Designing a minibinder against ribonuclease P protein subunit p30

This site on ribonuclease P protein subunit p30 sets charge and grease side by side. Its helices present arginines and an aspartate next to a patch of leucine and isoleucine, so a binder has to cover hydrophobic surface without stranding charged groups away from water or a partner. Every structure and binding effect described here is predicted by computation, not measured.

The target sequence is: MAAFADLDLRAGSDLKALRGLVETAAHLGYSVVAINHIVDFKEKKREIEKPIAVSELFTTLPIVQGKSRPIKILTRLTIIVTDPAHCNVLRATSSRVRLYDIVAVFPKTEKLFHVACTHLDVDLVCITVTEKLPFYFKRPPVNVAIERGLGFELVYGPAIRDATMRRYTISNALNLMQICKGKNVILSSAAERPLEIRGPYDVANLGLLFGLSENDGKAAVSTNCRAVFLHGETRKTAFGIISTVKKPRPSEADDESLPVCKKAKCEG

The starting binder, 70 residues long, is: GSSFFERLSSVLRRFLRWLINSFGFDEEDFSFLEKEGFERALKAFDSDLSDEELEEIYKMFVKKYKKKKS

Folding the sequences together gives this model.
């Protein structure tokens, strides 16, 4: 049985609202959810906060409807970027970014979309659904993102709330599908309230209206979502290995490999 | 016969009701639905429909709900 996921639950820091979203997702049969922390660096005082601790939400995790297993709660960071300098937080030196299970970028220009697809160390690329696309999709950067294992996220929550956003969501989704051919697409709620979450089969079928095949629609709420959070797990593991190798050992005698100076200056 | 078109009309109504109730669609949104997506979603909604029945339902949909563009 495919494990269903909703990787975009939004309620800010309101713990009561977050609990309701997670409980509703579990009741609808979602096995995995991600709490989405959104940062827009156009705002003067935005810092990357630590992700919410799951123990603050639940002492006992909700059980997924129809299964004997509790829901898995992931943390996700989404960075809205309008300027190349905003991407600097994604460089390897940011310890707070590394705490998130999923890192997504929401690029607002064609140049930044290209950079996200080809270079940025992220798991997921968000697609504009609430207004006219700010740029046209091109096959080369999209194909590179697919080869790198990145997901493309379309959210349906705004479409439930607003008719104009609904029309842009449908139009922008169809434009994306012309280029990506339905590959690596995920569908997420972007839900702010429990009533905005739809069952996974309904969401998969909505994907057919967005230009997905039946198989890609089901994948967009299941296996493609799993690929995204496994990509995030690999990113965290590879970074940890690199960081460990970079740090010199305090043991002085065994570090003869090349740098003799390791030691004259710093003790470690 | 008439029961054939009544059955297909009933399927169309239930499909559109699903769009309205689940995702908030209105009649203006229906003008954005492309034929291929409509038929794929409708086939998933009622898997017993033949390709000919899908085409007929789409014709009903266009006639009744996709008004001339203004």
């Amino acid at each position: 049985m495919a494990a269903f996921a909703d990787l975009d639950l939004r309620a800010g820091s309101d713990l009561k609202a977050l609990r309701g979203l997670v409980e509703t997702a579990a009741h609808l049969g979602y096995s995995v959810v991600a709490i989405n922390h959104i940062v827009d660096f156009k705002e003067k005082k935005r810092e990357i906060e630590k992700p919410i601790a799951v123990s603050e939400l639940f002492t006992t995790l909700p059980i997924v409807q129809g299964k004997s297993r509790p829901i898995k709660i992931l943390t996700r960071l989404t960075i809205i970027v309008t300027d190349p300098a905003h991407c600097n937080v994604l460089r390897a030196t940011s310890s707070r970014v590394r705490l998130y299970d999923i890192v997504a970028v929401f690029p607002k220009t064609e140049k930044l979309f290209h950079v996200a697809c080809t270079h940025l160390d992220v798991d997921l690329v968000c697609i504009t659904v609430t207004e006219k696309l700010p740029f046209y999709f091109k096959r080369p950067p999209v194909n590179v993102a697919i080869e790198r294992g990145l997901g493309f996220e379309l959210v349906y929550g705004p479409a439930i709330r607003d008719a104009t956003m609904r029309r842009y969501t449908i139009s922008n989704a169809l434009n994306l599908m012309q280029i990506c051919k339905g590959k690596n697409v995920i569908l997420s709620s972007a839900a702010e309230r429990p009533l905005e979450i739809r069952g996974p089969y309904d969401v998969a079928n909505l994907g057919l209206l967005f230009g997905l095949s039946e198989n890609d629609g089901k994948a967009a709420v299941s296996t493609n979502c799993r690929a995204v959070f496994l990509h995030g797990e690999t990113r965290k593991t590879a970074f940890g290995i690199i960081s460990t190798v970079k740090k010199p050992r305090p043991s002085e005698a065994d570090d003869e490999s090349l740098p003799v100076c390791k030691k004259a200056k710093c003790e470690g | 016969g008439s029961s054939f078109f009544e059955r297909l009309s009933s399927v169309l109504r239930r499909f559109l009701r699903w769009l309205i109730n689940s995702f908030g669609f209105d009649e203006e949104d229906f003008s954005f639905l492309e034929k291929e997506g409509f038929e794929r979603a409708l086939k998933a909604f009622d898997s017993d429909l033949s390709d000919e029945e899908l085409e007929e339902i789409y014709k009903m949909f266009v006639k009744k709900y996709k008004k001339k563009k203004s």

The binder's first helix lays Trp18, Leu19 and Phe23 against a target surface that includes Asp202, Asn205, Leu206 and Leu209. The following loop and second helix bring Asp26, Glu28 and Asp29 to the target's Arg166 and Arg167, while the third helix sets Arg40 and Ala41 near the target's Leu208. This design is the current lead until a variant ranks higher.

Step 1 combines L19M, D29R and G37M, and the variant ranks far lower than the current lead. The binder's Asp29 forms salt bridges with the target's Arg166 and Arg167, so an arginine there probably trades attraction for repulsion. The variant has no reliable pose to confirm this, and the two methionines, both introduced near the target's Leu209, may contribute.

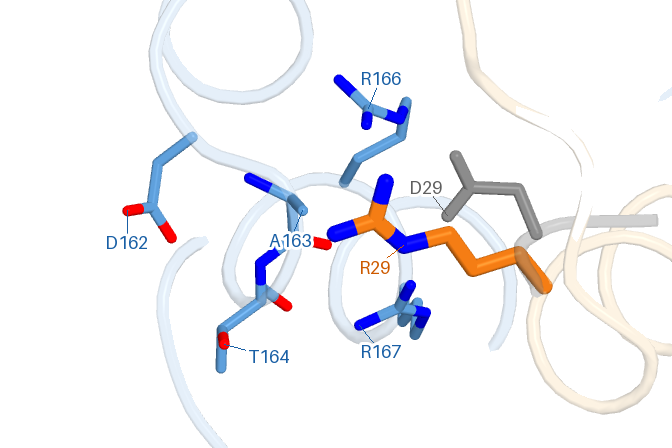
D29R is overlaid on the earlier pose near target Arg166 and Arg167, with the old side chain gray, the new one orange and the target's residues blue. Here and below, any dashes link polar atoms that lie close in one sampled model; the text follows the consensus of the predictions, so the two can differ.

Step 2, with G24E, G37I and A41V, ranks far lower. The binder's loop residue Gly24 hydrogen bonds through its backbone to the target's Arg166, while Gly37 and Ala41 in the third helix face the target's Leu208 and Leu209. Losing glycine may strain the loop, and branched side chains may crowd the leucines, though the new placement is uncertain.

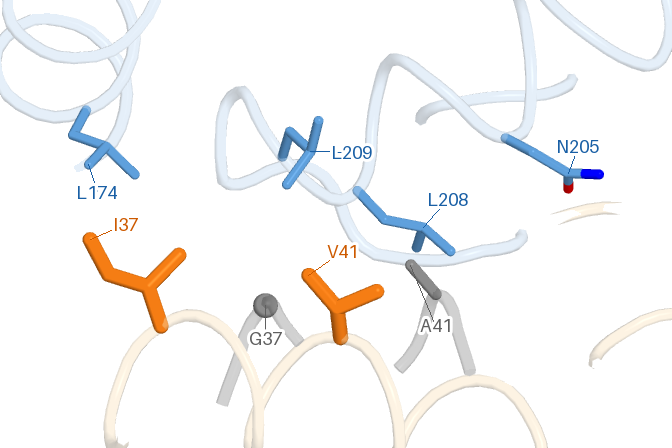
A41V and G37I are shown with target Leu174, Asn205, Leu208 and Leu209.

In step 3, W18M, S22N and A41L give a far lower rank. The binder's Trp18 hydrogen bonds to the target's Asp202 and rests against Asn205, and methionine has neither its ring nor its side-chain donor. With no settled pose, that loss cannot be separated from the asparagine at 22 or the extra bulk at 41.

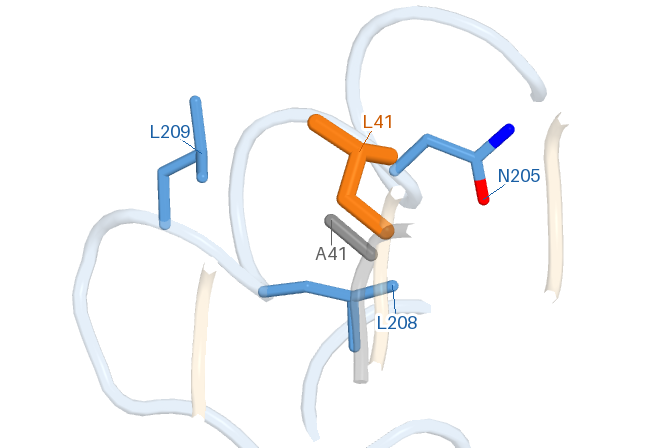
A41L appears beside target Asn205, Leu208 and Leu209.

Step 4 pairs E28Q with D29N and ranks lower. In the current lead, Glu28 pairs with the target's Arg167, and Asp29 with both Arg166 and Arg167. The amides keep roughly the same shape but remove the charge, and the pose becomes doubtful. This suggests that charge itself matters at one or both positions.

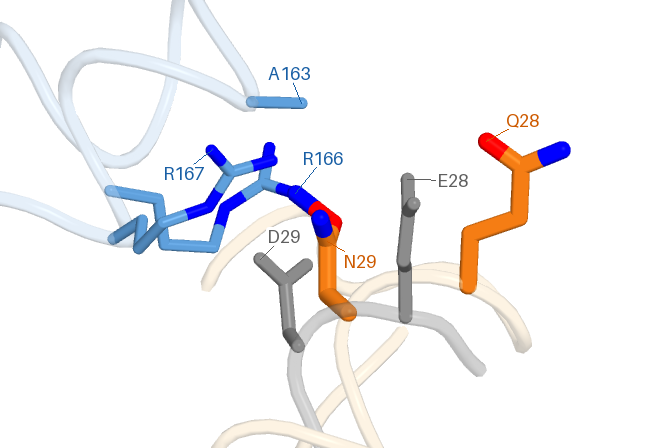
D29N and E28Q are drawn with target Ala163, Arg166 and Arg167.

Step 5 makes N21L and F25I and ranks about the same, so neither edit is kept. Binder position 21 only grazes the target's Arg198 with either side chain. The loop's Phe25 lies against the target's Arg166 and Ile170, whereas isoleucine merely brushes Arg166, Leu206 and Leu209. Elsewhere the binder's Phe32 and Arg40 gain contacts while Leu33 and Ala41 lose some, and these shifts may cancel.

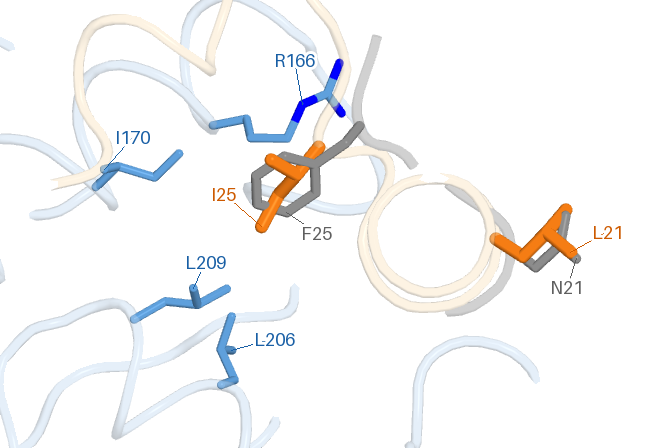
The view of F25I and N21L includes target Arg166, Ile170, Leu206 and Leu209.

With F23Y, G24W and E34W, step 6 ranks far lower. The binder's Phe23 sits among the target's Tyr156, Arg198, Asp202 and Leu206, where an added hydroxyl may be hard to accommodate. The tryptophans also put large rings into two loops, beside the target's Arg166 and Leu174. No dependable pose emerges, and any of the three could be responsible.

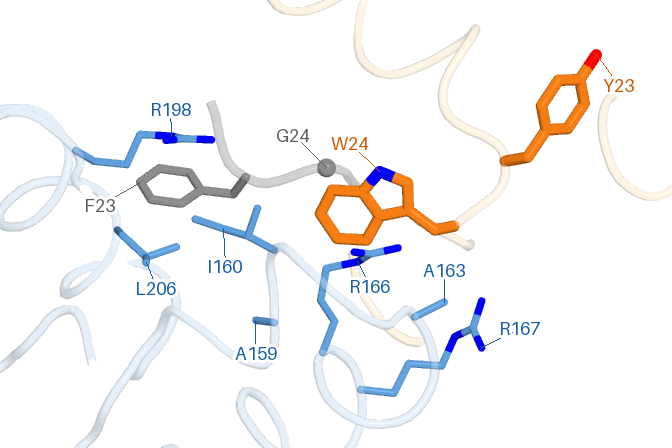
F23Y and G24W are overlaid on the earlier pose near target Ile160, Arg166, Arg198 and Leu206.

Step 7 introduces S22T, S31A and E34T and ranks higher, so all three carry forward into the current lead. The binder's Thr22 keeps the backbone hydrogen bond to the target's Arg198 and, with its extra methyl group, now also presses against Arg198 and Asp202. Position 31 has no lasting target contact before or after, and Thr34 meets the target's Leu174 as the glutamate did. The binder's Arg40 also gains packing against the target's Leu208. The closer fit at 22 is a plausible cause, but it is not tested alone.

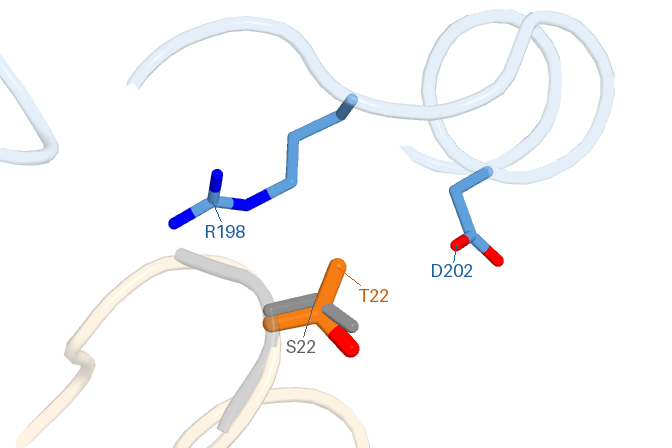
S22T is shown with target Arg198 and Asp202.

Step 8 applies F23Y, T34W and F38Y, which rank far lower than the new lead. The tyrosine at 23 and tryptophan at 34 recur, this time with the binder's Gly24 intact, and the placement is again unreliable. Suspicion falls on that shared pair, although the change to Phe38, in glancing contact with the target's Leu209, could matter too.

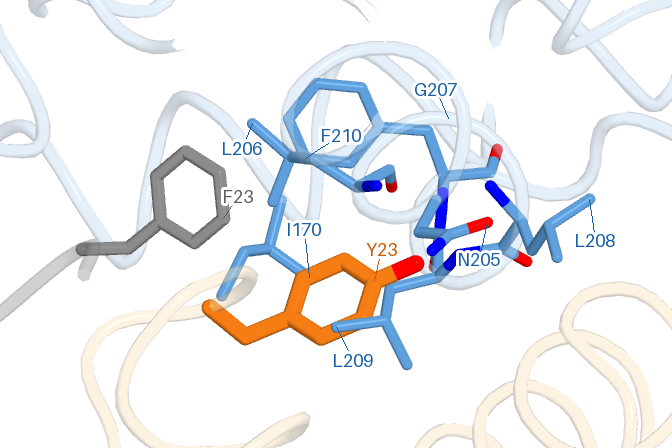
F23Y is superimposed on the earlier pose with target Ile170, Asn205, Leu206 and Leu209.

F23Y, D29M and L33R make up step 9, and the result ranks far lower. Methionine cannot reproduce the salt bridges of the binder's Asp29, and arginine puts a charge where the loop's Leu33 meets the target's Leu209. Both look like chemical mismatches, so this poorly defined complex says little about the tyrosine itself.

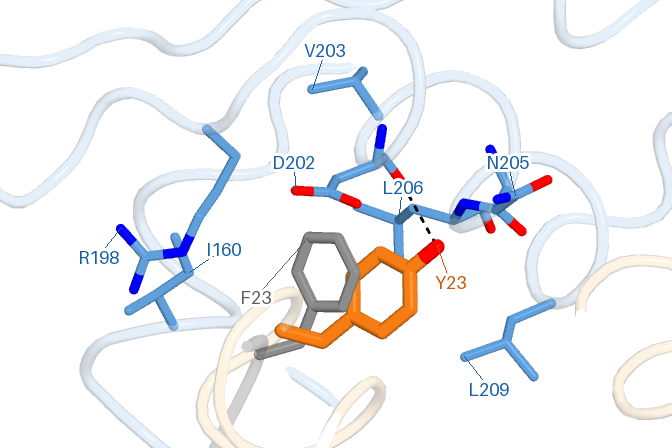
F23Y appears among target Ile160, Arg198, Asp202 and Leu206.

Step 10 tries E28T, L33Y and R40L and ranks far lower. The edits remove an acid facing the target's Arg167, enlarge the side chain on its Leu209, and replace the binder arginine lying along its Leu208 and Ser213. Leucine lacks the reach and polar tip that seem suited to that edge of the site, but there is no trustworthy pose to check.

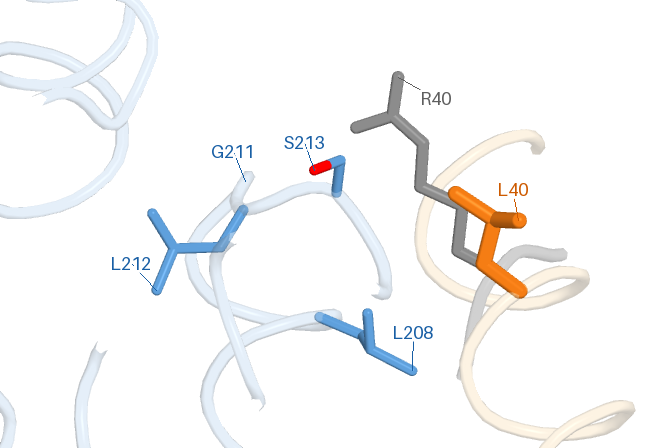
R40L is drawn with target Leu208, Gly211, Leu212 and Ser213.

In step 11, the variant carrying D26P, D29E and F32H ranks far lower. Proline removes the salt bridges from the binder's Asp26 to the target's Arg166 and Arg167 and constrains the loop. Glutamate keeps the charge at 29 but extends it, and histidine offers the target's Arg167 a smaller, more polar ring. The pose is uncertain, and the loss cannot be assigned to one edit.

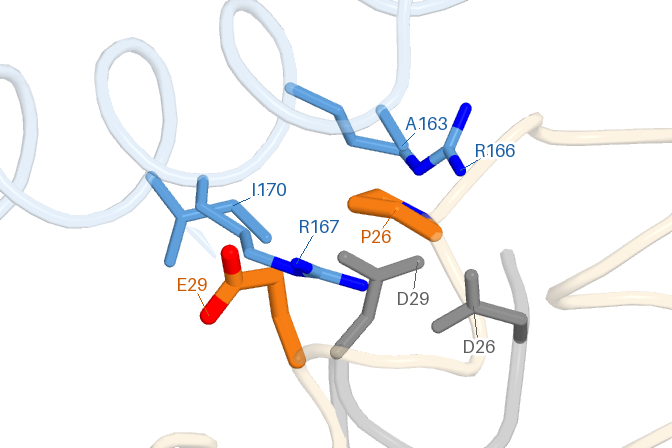
D29E and D26P are laid onto the earlier pose beside target Arg166, Arg167 and Ile170.

Step 12, R40V with A41Y, ranks far lower. Both edits fall in the binder's third helix, shortening the side chain that reaches the target's Ser213 and placing a ring where a methyl group meets its Leu208 and Leu209. The helix may no longer seat closely, although the prediction offers no firm arrangement.

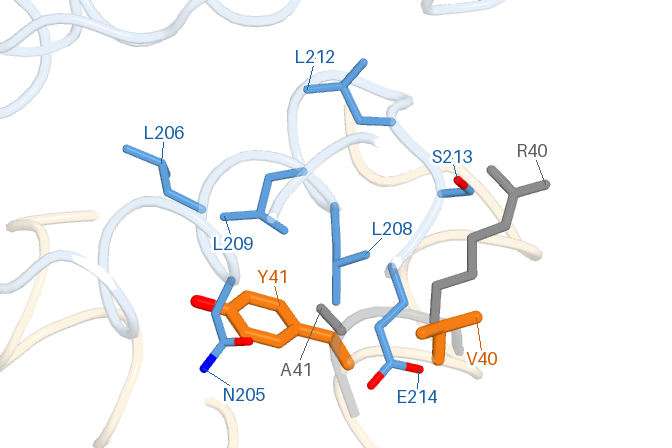
A41Y and R40V are shown with target Asn205, Leu208, Leu209 and Ser213.

Step 13 brings D26Y and A41F, and the rank is far lower. A tyrosine can stack against arginine, but it cannot supply the charge that the binder's Asp26 offers the target's Arg166 and Arg167. Phenylalanine again enlarges position 41. Either change could explain why the binder finds no clear pose.

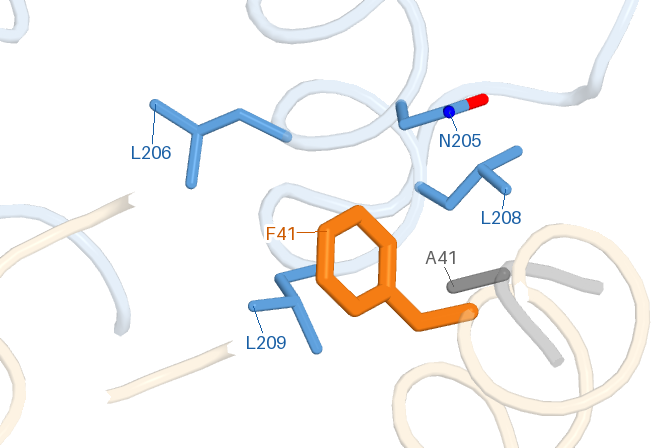
A41F appears with target Asn205, Leu206, Leu208 and Leu209.

D26F and G37L, in step 14, rank far lower. The same loop acid is removed, and a leucine is added where the binder's Gly37 skims the target's Leu208 and Leu209. Light contact by glycine need not mean there is room for a side chain, though with the pose unresolved, crowding remains an inference.

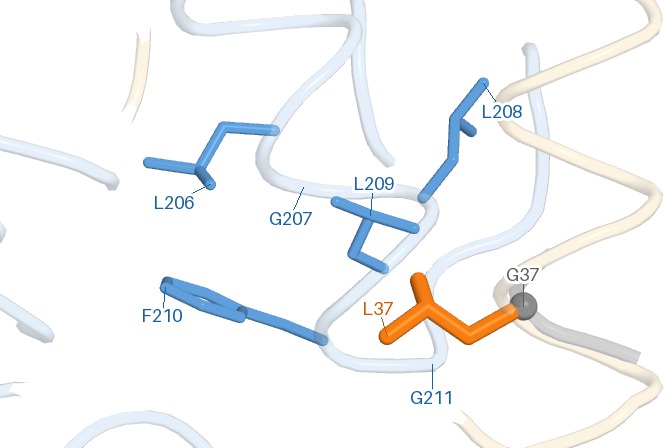
G37L is overlaid on the earlier pose near target Leu208, Leu209, Phe210 and Gly211.

Step 15 combines L19I with G37W and ranks far lower. Both binder positions touch the target's Leu209 only lightly in the current lead, so lost contacts hardly explain the drop or the indefinite pose. Tryptophan may be too large, or the beta-branched isoleucine may disturb the first helix.

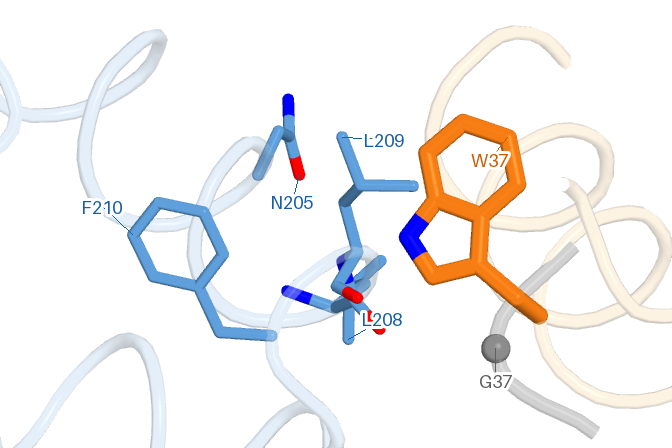
G37W is drawn beside target Asn205, Leu208, Leu209 and Phe210.

With E28F and G37N, step 16 ranks far lower. Here the new contacts can be read. The binder's Asn37 lies against the target's Leu209 and hydrogen bonds to its backbone, while Phe28 leans on the target's Arg167 without the former salt bridge. The binder's Ala41 also loses the target's Leu208. The added hydrogen bond apparently fails to repay what the pair of edits gives up.

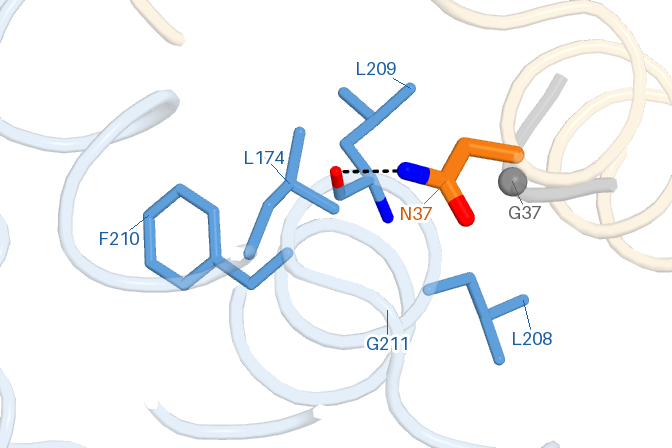
G37N is shown with target Leu174, Leu208, Leu209 and Gly211.

Step 17 makes L19M and T34W, and the design ranks far lower. The binder's Thr34 rests on the target's Leu174, and Leu19 just reaches its Leu209. Every variant with tryptophan at 34, this one included, lacks a convincing pose, which hints that the loop cannot house it. However, L19M also appears in step 1, so it is not cleared.

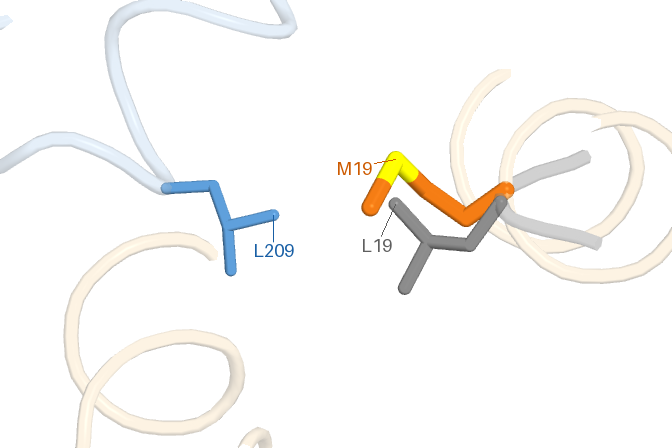
L19M appears next to target Leu209.

Step 18 pairs F32M with K66L and ranks far higher, so both edits are kept. The binder's Phe32, in the second helix, lies against the target's Arg167, whereas Met32 holds that contact and extends to Ile170 and Ser171. A flexible chain probably follows this surface better than a rigid ring. The binder's Phe25 also gains the target's Leu209 and Asp29 gains its Ile170, although Ala41 loses its Leu208. Position 66, in the fourth helix, makes no persistent target contact either way. The contacts point to methionine, but an indirect effect of Leu66 on the fold cannot be excluded.

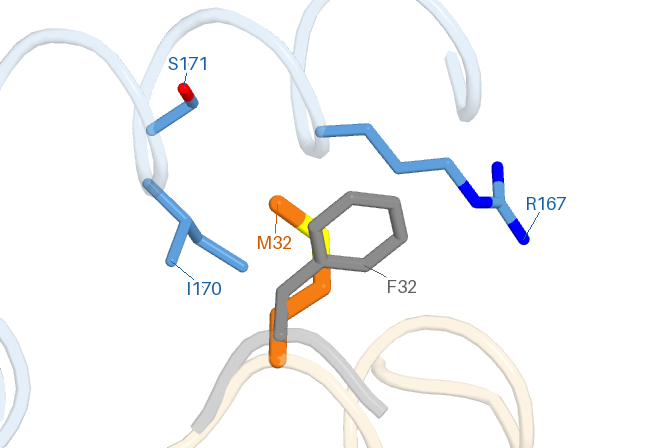
F32M is shown with target Arg167, Ile170 and Ser171.

The best design overall comes from step 18 and carries S22T, S31A, F32M, E34T and K66L. It ranks far higher than the start, and its interface is predicted with confidence.

Its sequence is: GSSFFERLSSVLRRFLRWLINTFGFDEEDFAMLTKEGFERALKAFDSDLSDEELEEIYKMFVKKYLKKKS

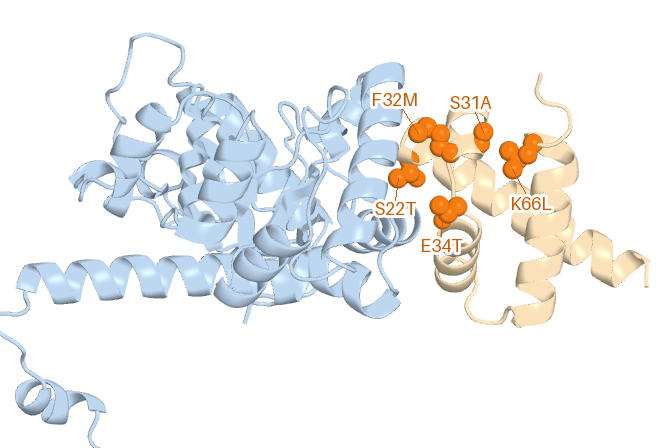
The whole final complex shows the target in pale blue and the binder in pale orange, with side chains that differ from the start as orange spheres.

Against this target, the predictions favor a binder that answers the charged and hydrophobic surfaces together. Acids at binder positions 26, 28 and 29 meet the target's Arg166 and Arg167, supported by the backbone of Gly24. The binder's Trp18 donates a hydrogen bond to the target's Asp202, while Leu19, Phe23, Phe25 and Leu33 cover the patch around its Ile170, Leu206 and Leu209. The long, polar Arg40 reaches the target's backbone at Gly211 and Leu212. The gains accompany modest adjustments of fit, with threonine at 22 against the target's Arg198 and Asp202, and methionine at 32 along its Arg167, Ile170 and Ser171.

The predictions disfavor variants that neutralize or reverse those acids, enlarge the binder's Gly24, Gly37 or Ala41, shorten Arg40, or carry tyrosine at 23 or tryptophan at 34. Since these edits always come with others, each warning reflects a pattern and not an isolated effect. The favored binder stays acidic opposite the arginines, hydrophobic over the central patch, and small where its third helix passes the target's Leu208 and Leu209.